# Nanobody variants against a UBC core domain-containing protein

The target is a UBC core domain-containing protein: MSKVPRNFKLLEELEKGEKGLGPDSCSYGLADPNDISMTNWNATILGPPNSNHENRIYSLRITCGKDYPDQPPVVKFISKINLPCVDKTNGSVLPDSFRTLSNWSRSYSIEIVLLDLRKSMADPHNKKLPQPKEGETF

The starting nanobody, numbered sequentially along its chain: QWQLVESGGGLVQAGGSLRLSCTASGFLVSSYDMGWYRQTAGNEREWVAFIDPDGNTTYADSVKGRFTISRDNAKNTVYLQMNSLKPEDTAVYYCAAAALWRRTISWGQGTPVTVSS

Predicted starting complex, target first:
């Protein structure tokens, strides 16, 4: 198991996010380009096809604390979404309800979190859930 | 301009040892997070070892107890002492420096290591 130091890990993720080397369905980058600590990130997820999320662009905030990647990031939806792992009042992704965060591995990344959230939107139980009005925020 | 030049790679029998060197120019190795990565064909680079400005070190589980990262500030050089080498350690080894204000990792060109059984 790799124990990549925080700075090396986050610089690799920043390069991938800025160069658009990940999937077209997600994007991520620093919330403040002057944030040397690389703590606060903005991200988006394109809602998957064949779901009530389809073609919506969801904005998220991701916080990588000082113990990242040994500890998972804190993840919060800014765009309103009805998804079982997301707190309906404040948009926080609840780790106990989202296996990527509850079974976190230090080899995971911001990108893996975003992709797994998108997969959750497409899950048979979730894809037909009634969704809030597009454009509303928490 | 920041440059990192690795040396010390080569062919060695399993159970043997090698010491890799990484000499930096344009910056002091003592001022930045330094590390070693390795890469096999068709795979992403794998982090191996890390040393910070305070001298704290960490290692990937696959090399812990066998590899030691160190530095010589007078020579502006970072080392990776690799003991008890296994065929699985065969890779190109890269020196890395984290340049937070440049928002990038600076890489050397790599030094190949082959461990024969």

All structures and outcomes here are computed predictions, and none has been measured.

## Y59W/I105V

Q: How does Y59W in CDR2, together with I105V in CDR3, compare with the start?

A: It scores below the start. One mutation enlarges an aromatic side chain and the other shortens an aliphatic one, but neither design docks reliably, so contacts cannot explain the drop.

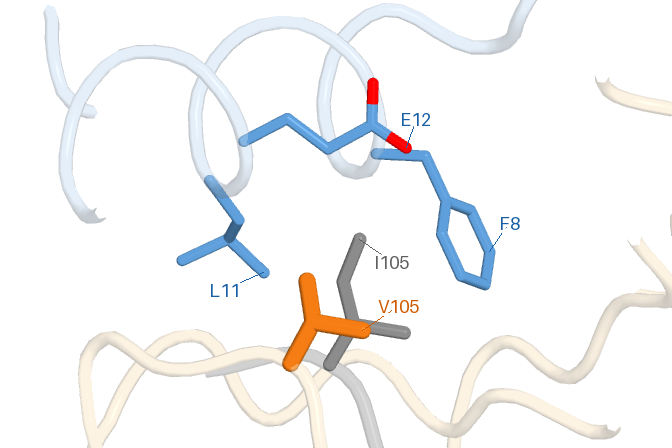
I105V near target F8, L11 and E12, with the old side chain gray, the new one orange and target residues blue. These views use one predicted model apiece and draw its polar contacts as dashes; the text counts only contacts that most of the models share.

## Y59R

Q: What does Y59R do on its own?

A: The variant scores about level with the start, which is kept. Trading a ring for a positive charge leaves the nanobody's placement uncertain.

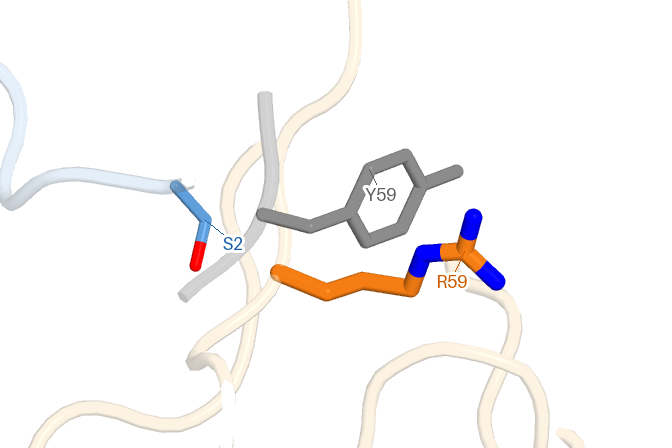
Y59R beside target S2.

## A96D

Q: How does A96D in CDR3 fare?

A: It scores below the start. Aspartate is costly to bury where an alanine sat, though without a dependable pose that explanation is only a guess.

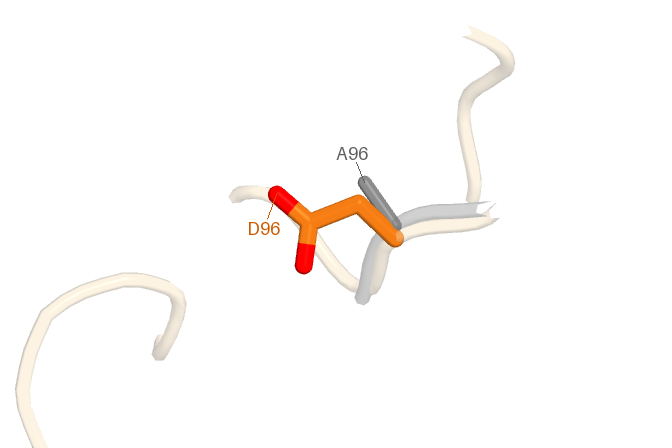
A96D, with the old binder laid onto the new pose and no target residue near enough to draw.

## M34V/A98L

Q: What happens with M34V in CDR1 and A98L in CDR3?

A: The pair scores below the start. Both positions stay nonpolar, one shrinking and one growing, and no trustworthy pose emerges to show which matters.

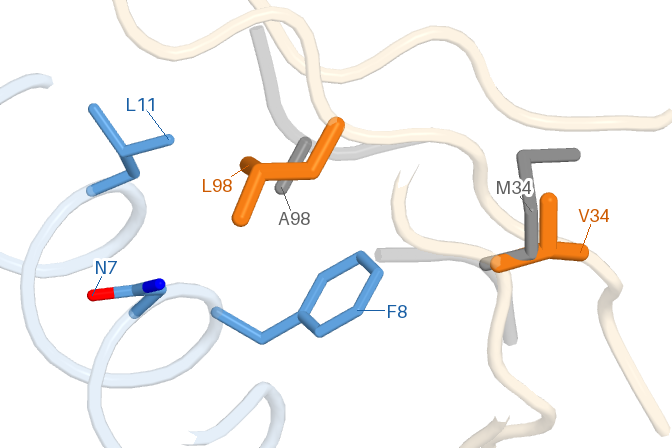
M34V/A98L with target N7, F8 and L11.

## R103Y/T104V

Q: Where does the CDR3 pair R103Y/T104V rank?

A: This variant also scores below the start. It removes a charge at 103 and a hydroxyl at 104, but the docking remains too uncertain to interpret.

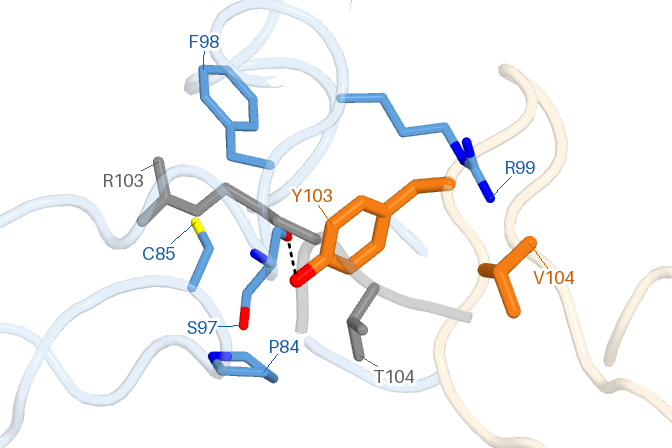
R103Y/T104V near target P84, C85, S97, F98 and R99, with the old binder laid onto the new pose.

## A99V

Q: What is the effect of A99V in CDR3?

A: It scores above the start and becomes the best design so far. The nanobody now has a defined pose, in which V99 only grazes target L11. So light a contact explains little; the branched side chain may instead steady the loop.

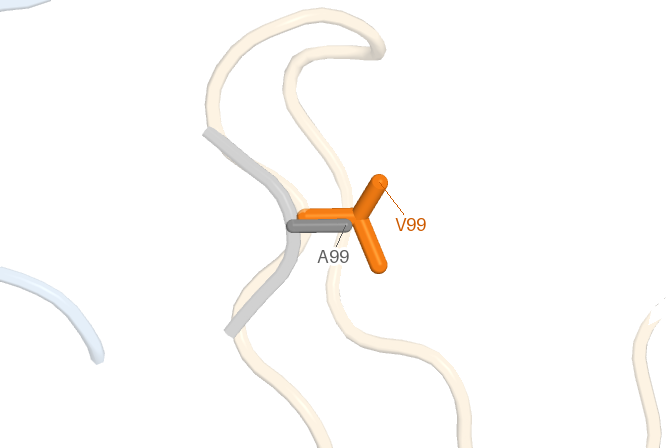
A99V, with no target residue near enough to draw.

## R103K

Q: With V99 in place, what does R103K change?

A: It roughly ties with the best design so far, so R103 stays. Arginine lies against target L14 and P33 and forms a salt bridge with target E18. Lysine keeps that packing and loses the bridge, but adds contact with target L30 and a hydrogen bond to the P33 backbone. The gains and loss may cancel.

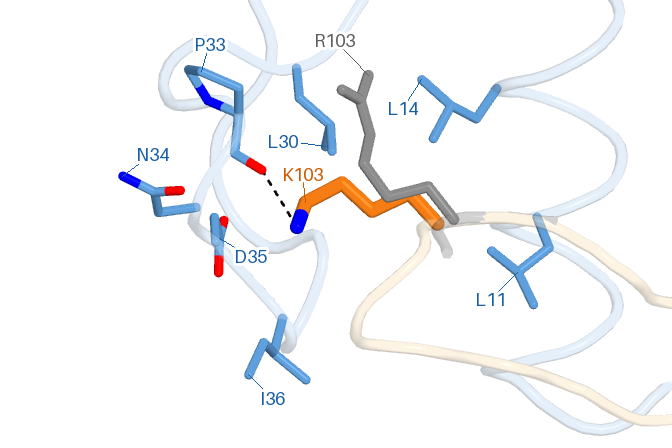
R103K among target residues including L14, L30 and P33.

## M34W/A98V

Q: How does M34W/A98V compare?

A: It scores far below the best design so far. Binder M34 brushes target F8 and binder A98 rests against it; with both enlarged, the pose is no longer reliable. Crowding around that ring is plausible, although either mutation could be responsible.

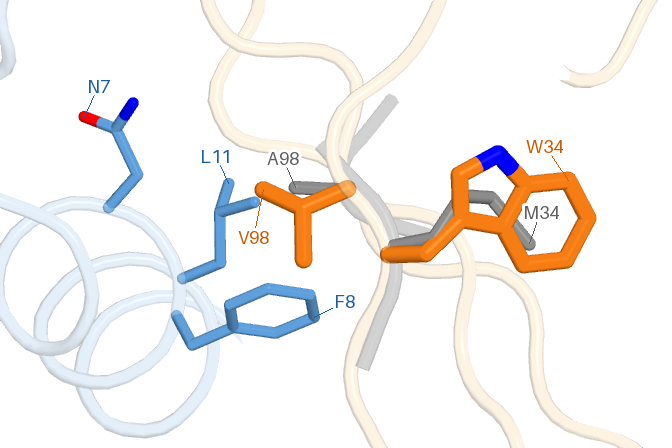
M34W/A98V laid onto the earlier pose, with target N7, F8 and L11.

## R103N

Q: What follows when R103N shortens and neutralizes this side chain?

A: The variant scores above the best design so far and replaces it. N103 still touches target L14 and hydrogen-bonds to the backbone of target P33. The E18 salt bridge and P33 packing disappear, as does binder L100's contact with target I36. Lysine makes that hydrogen bond without benefit, so a smaller, uncharged residue may simply suit this largely nonpolar patch.

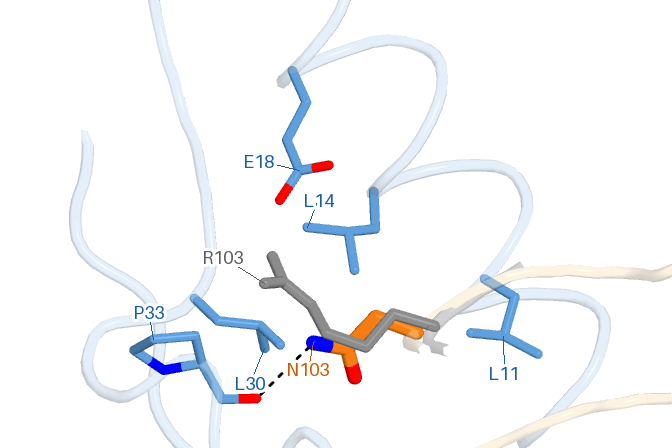
R103N with target L11, L14, E18, L30 and P33.

## A98Y/T104I

Q: How does the design carrying V99 and N103 respond to A98Y/T104I?

A: The result scores far below the best design so far. Beforehand, binder A98 sits against target F8 and binder T104 skims target L11; afterwards, no dependable pose remains. Tyrosine may be too large beside F8, but its effect cannot be separated from that of T104I.

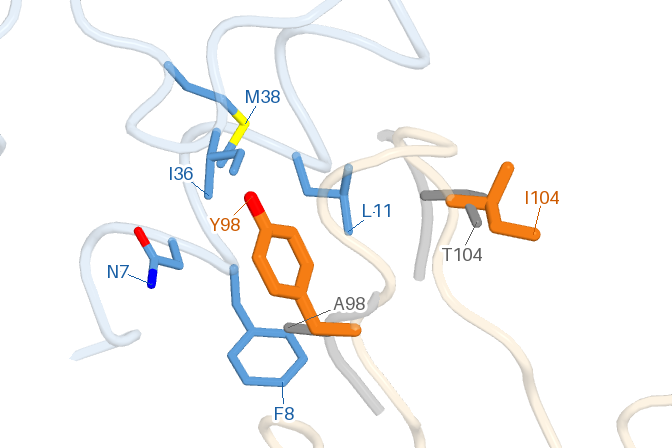
A98Y/T104I with target N7, F8, L11, I36 and M38.

## G35Y/T104W

Q: What comes of G35Y in CDR1 combined with T104W?

A: This pair lands far below the best design so far. Binder G35 and T104 make only glancing contact with target F8 and L11, respectively, and with two large rings there the docking becomes uncertain. A light contact need not mean spare room.

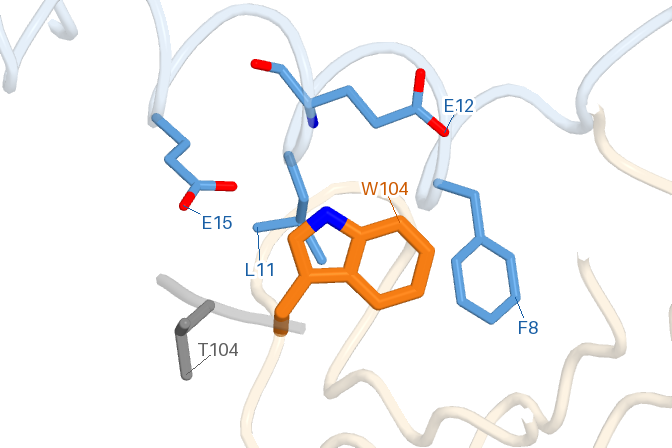
T104W laid onto the earlier pose, with target F8, L11, E12 and E15.

## I105E

Q: What does I105E do alone?

A: It scores far below the best design so far. Isoleucine nestles against target F8 and L11, whereas the glutamate variant has no settled placement. A charge probably cannot replace nonpolar packing on these two hydrophobic helix residues.

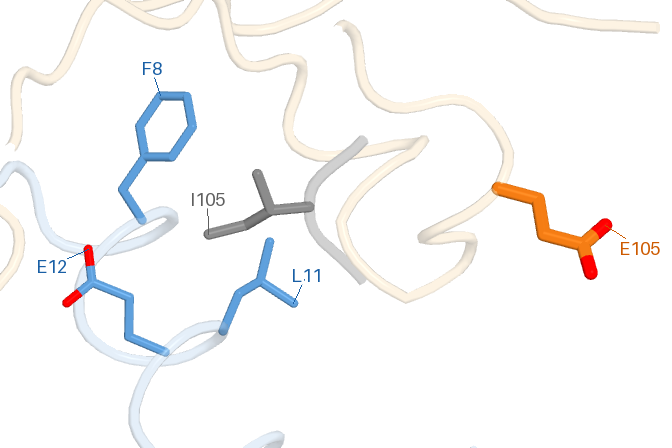
I105E laid onto the earlier pose, with target F8, L11 and E12.

## S30R/D33E

Q: Where does the CDR1 pair S30R/D33E rank?

A: It scores above the best design so far, and both mutations are carried forward. Binder position 30 has no lasting target contact before or after. E33 keeps aspartate's hydrogen bond to target N7 and, one carbon longer, also packs against it. Elsewhere, binder D61 gains contact with target M1. The extra reach may help, but neither mutation is tested alone.

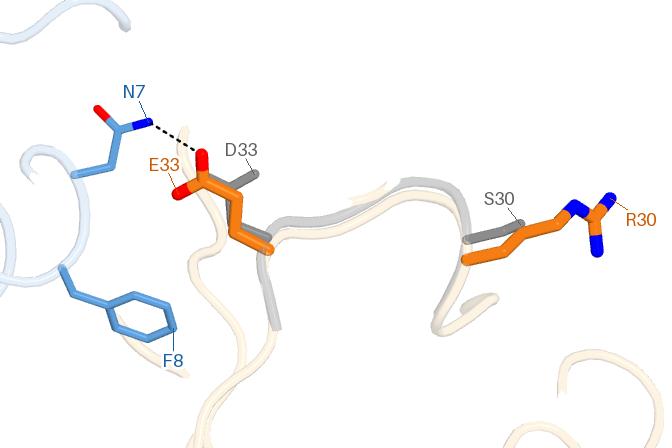
S30R/D33E with target N7 and F8.

## G35Y/I105M

Q: How does G35Y/I105M fare on this background?

A: The variant scores far below the best design so far. Binder G35 grazes target F8 and binder I105 meets target F8 and L11, but the mutant cannot be placed reliably. Both G35Y variants lose their pose, which casts suspicion on tyrosine without clearing methionine.

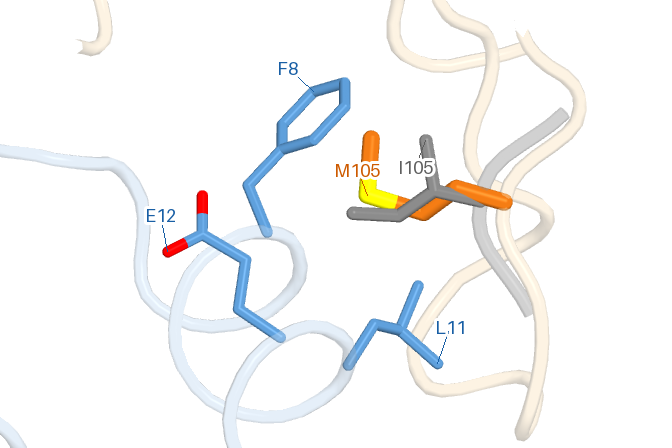
I105M laid onto the earlier pose, with target F8, L11 and E12.

## E33P/N103L

Q: What happens when E33P/N103L makes two polar positions nonpolar?

A: It falls far below the best design so far. The binder's new proline touches target F8 but gives up the hydrogen bond and packing with target N7. L103 trades target L14 and the backbone hydrogen bond for target L11, L30, N34, D35, I36 and M38. Binder I105 gains target E12, while binder A96 loses F8. Losing N7, or reshaping CDR1, may outweigh the new packing.

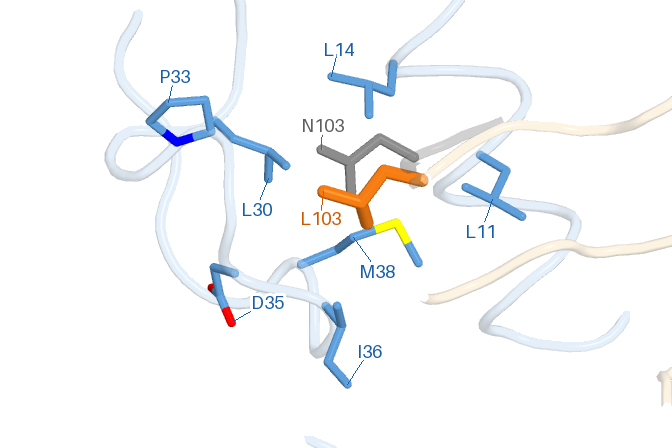
N103L among target residues including L11, L30, I36 and M38.

## A97S/I105F

Q: What is the outcome of A97S/I105F in CDR3?

A: Together they score far below the best design so far. S97 loses alanine's faint contact with target F8. F105 retains target F8 and L11 and adds E12, but binder A96 again parts from F8. The larger ring may displace the loop, though serine could also contribute.

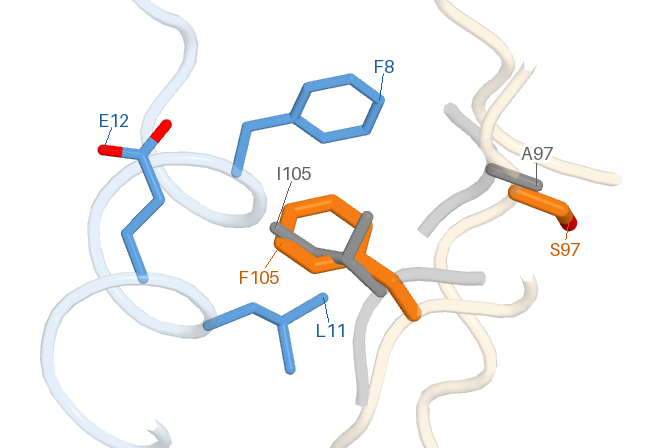
A97S/I105F with target F8, L11 and E12.

## F50M/N103L

Q: How does N103L fare alongside F50M in CDR2?

A: The pair scores above the best design so far and is kept. M50 lies against target P5 and F8, as phenylalanine does. L103 exchanges target L14 and the backbone hydrogen bond for a hydrophobic cluster of target L11, L30, I36 and M38. Leucine plausibly suits that cluster, but the credit cannot be divided. The result also points to E33P as the likelier liability in E33P/N103L.

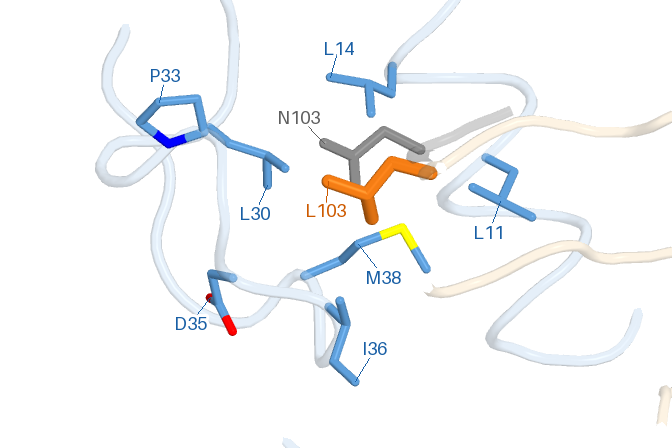
N103L with target L11, L14, L30, P33, D35, I36 and M38.

## The final design

The F50M/N103L variant is the best overall and scores far above the start, with a moderately confident predicted interface. Relative to the start, it carries S30R/D33E/F50M/A99V/R103L.

Final sequence: QWQLVESGGGLVQAGGSLRLSCTASGFLVRSYEMGWYRQTAGNEREWVAMIDPDGNTTYADSVKGRFTISRDNAKNTVYLQMNSLKPEDTAVYYCAAAVLWRLTISWGQGTPVTVSS

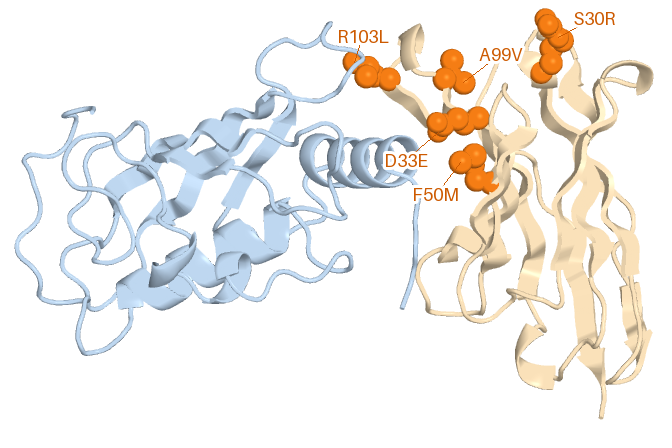
The final complex, with the target pale blue, the binder pale orange and side chains that differ from the start as orange spheres.

## What this target wants from a binder

The predictions favor a close, mostly nonpolar fit around the target helix bearing F8 and L11. Binder A96, A98, M50, I105 and Y37 surround F8, and Y37 also hydrogen-bonds to target E12. Framework W47 covers target K3, V4 and P5, while binder D61 touches target M1 and forms a salt bridge with K3, whose charge also lies near binder K64. These framework positions are not varied.

The higher-scoring designs keep small residues at binder positions 35, 96 and 98, valine at 99 and isoleucine at 105. They place glutamate at 33, which joins binder L100 against target N7, and a modest, uncharged side chain at 103, where leucine reaches target L11, L30, I36 and M38.

The predictions disfavor negative charge at binder 96 or 105, each tested alone. On the weaker evidence of paired mutations, they also disfavor proline at 33 and added bulk at 34, 35, 98, 104 or 105.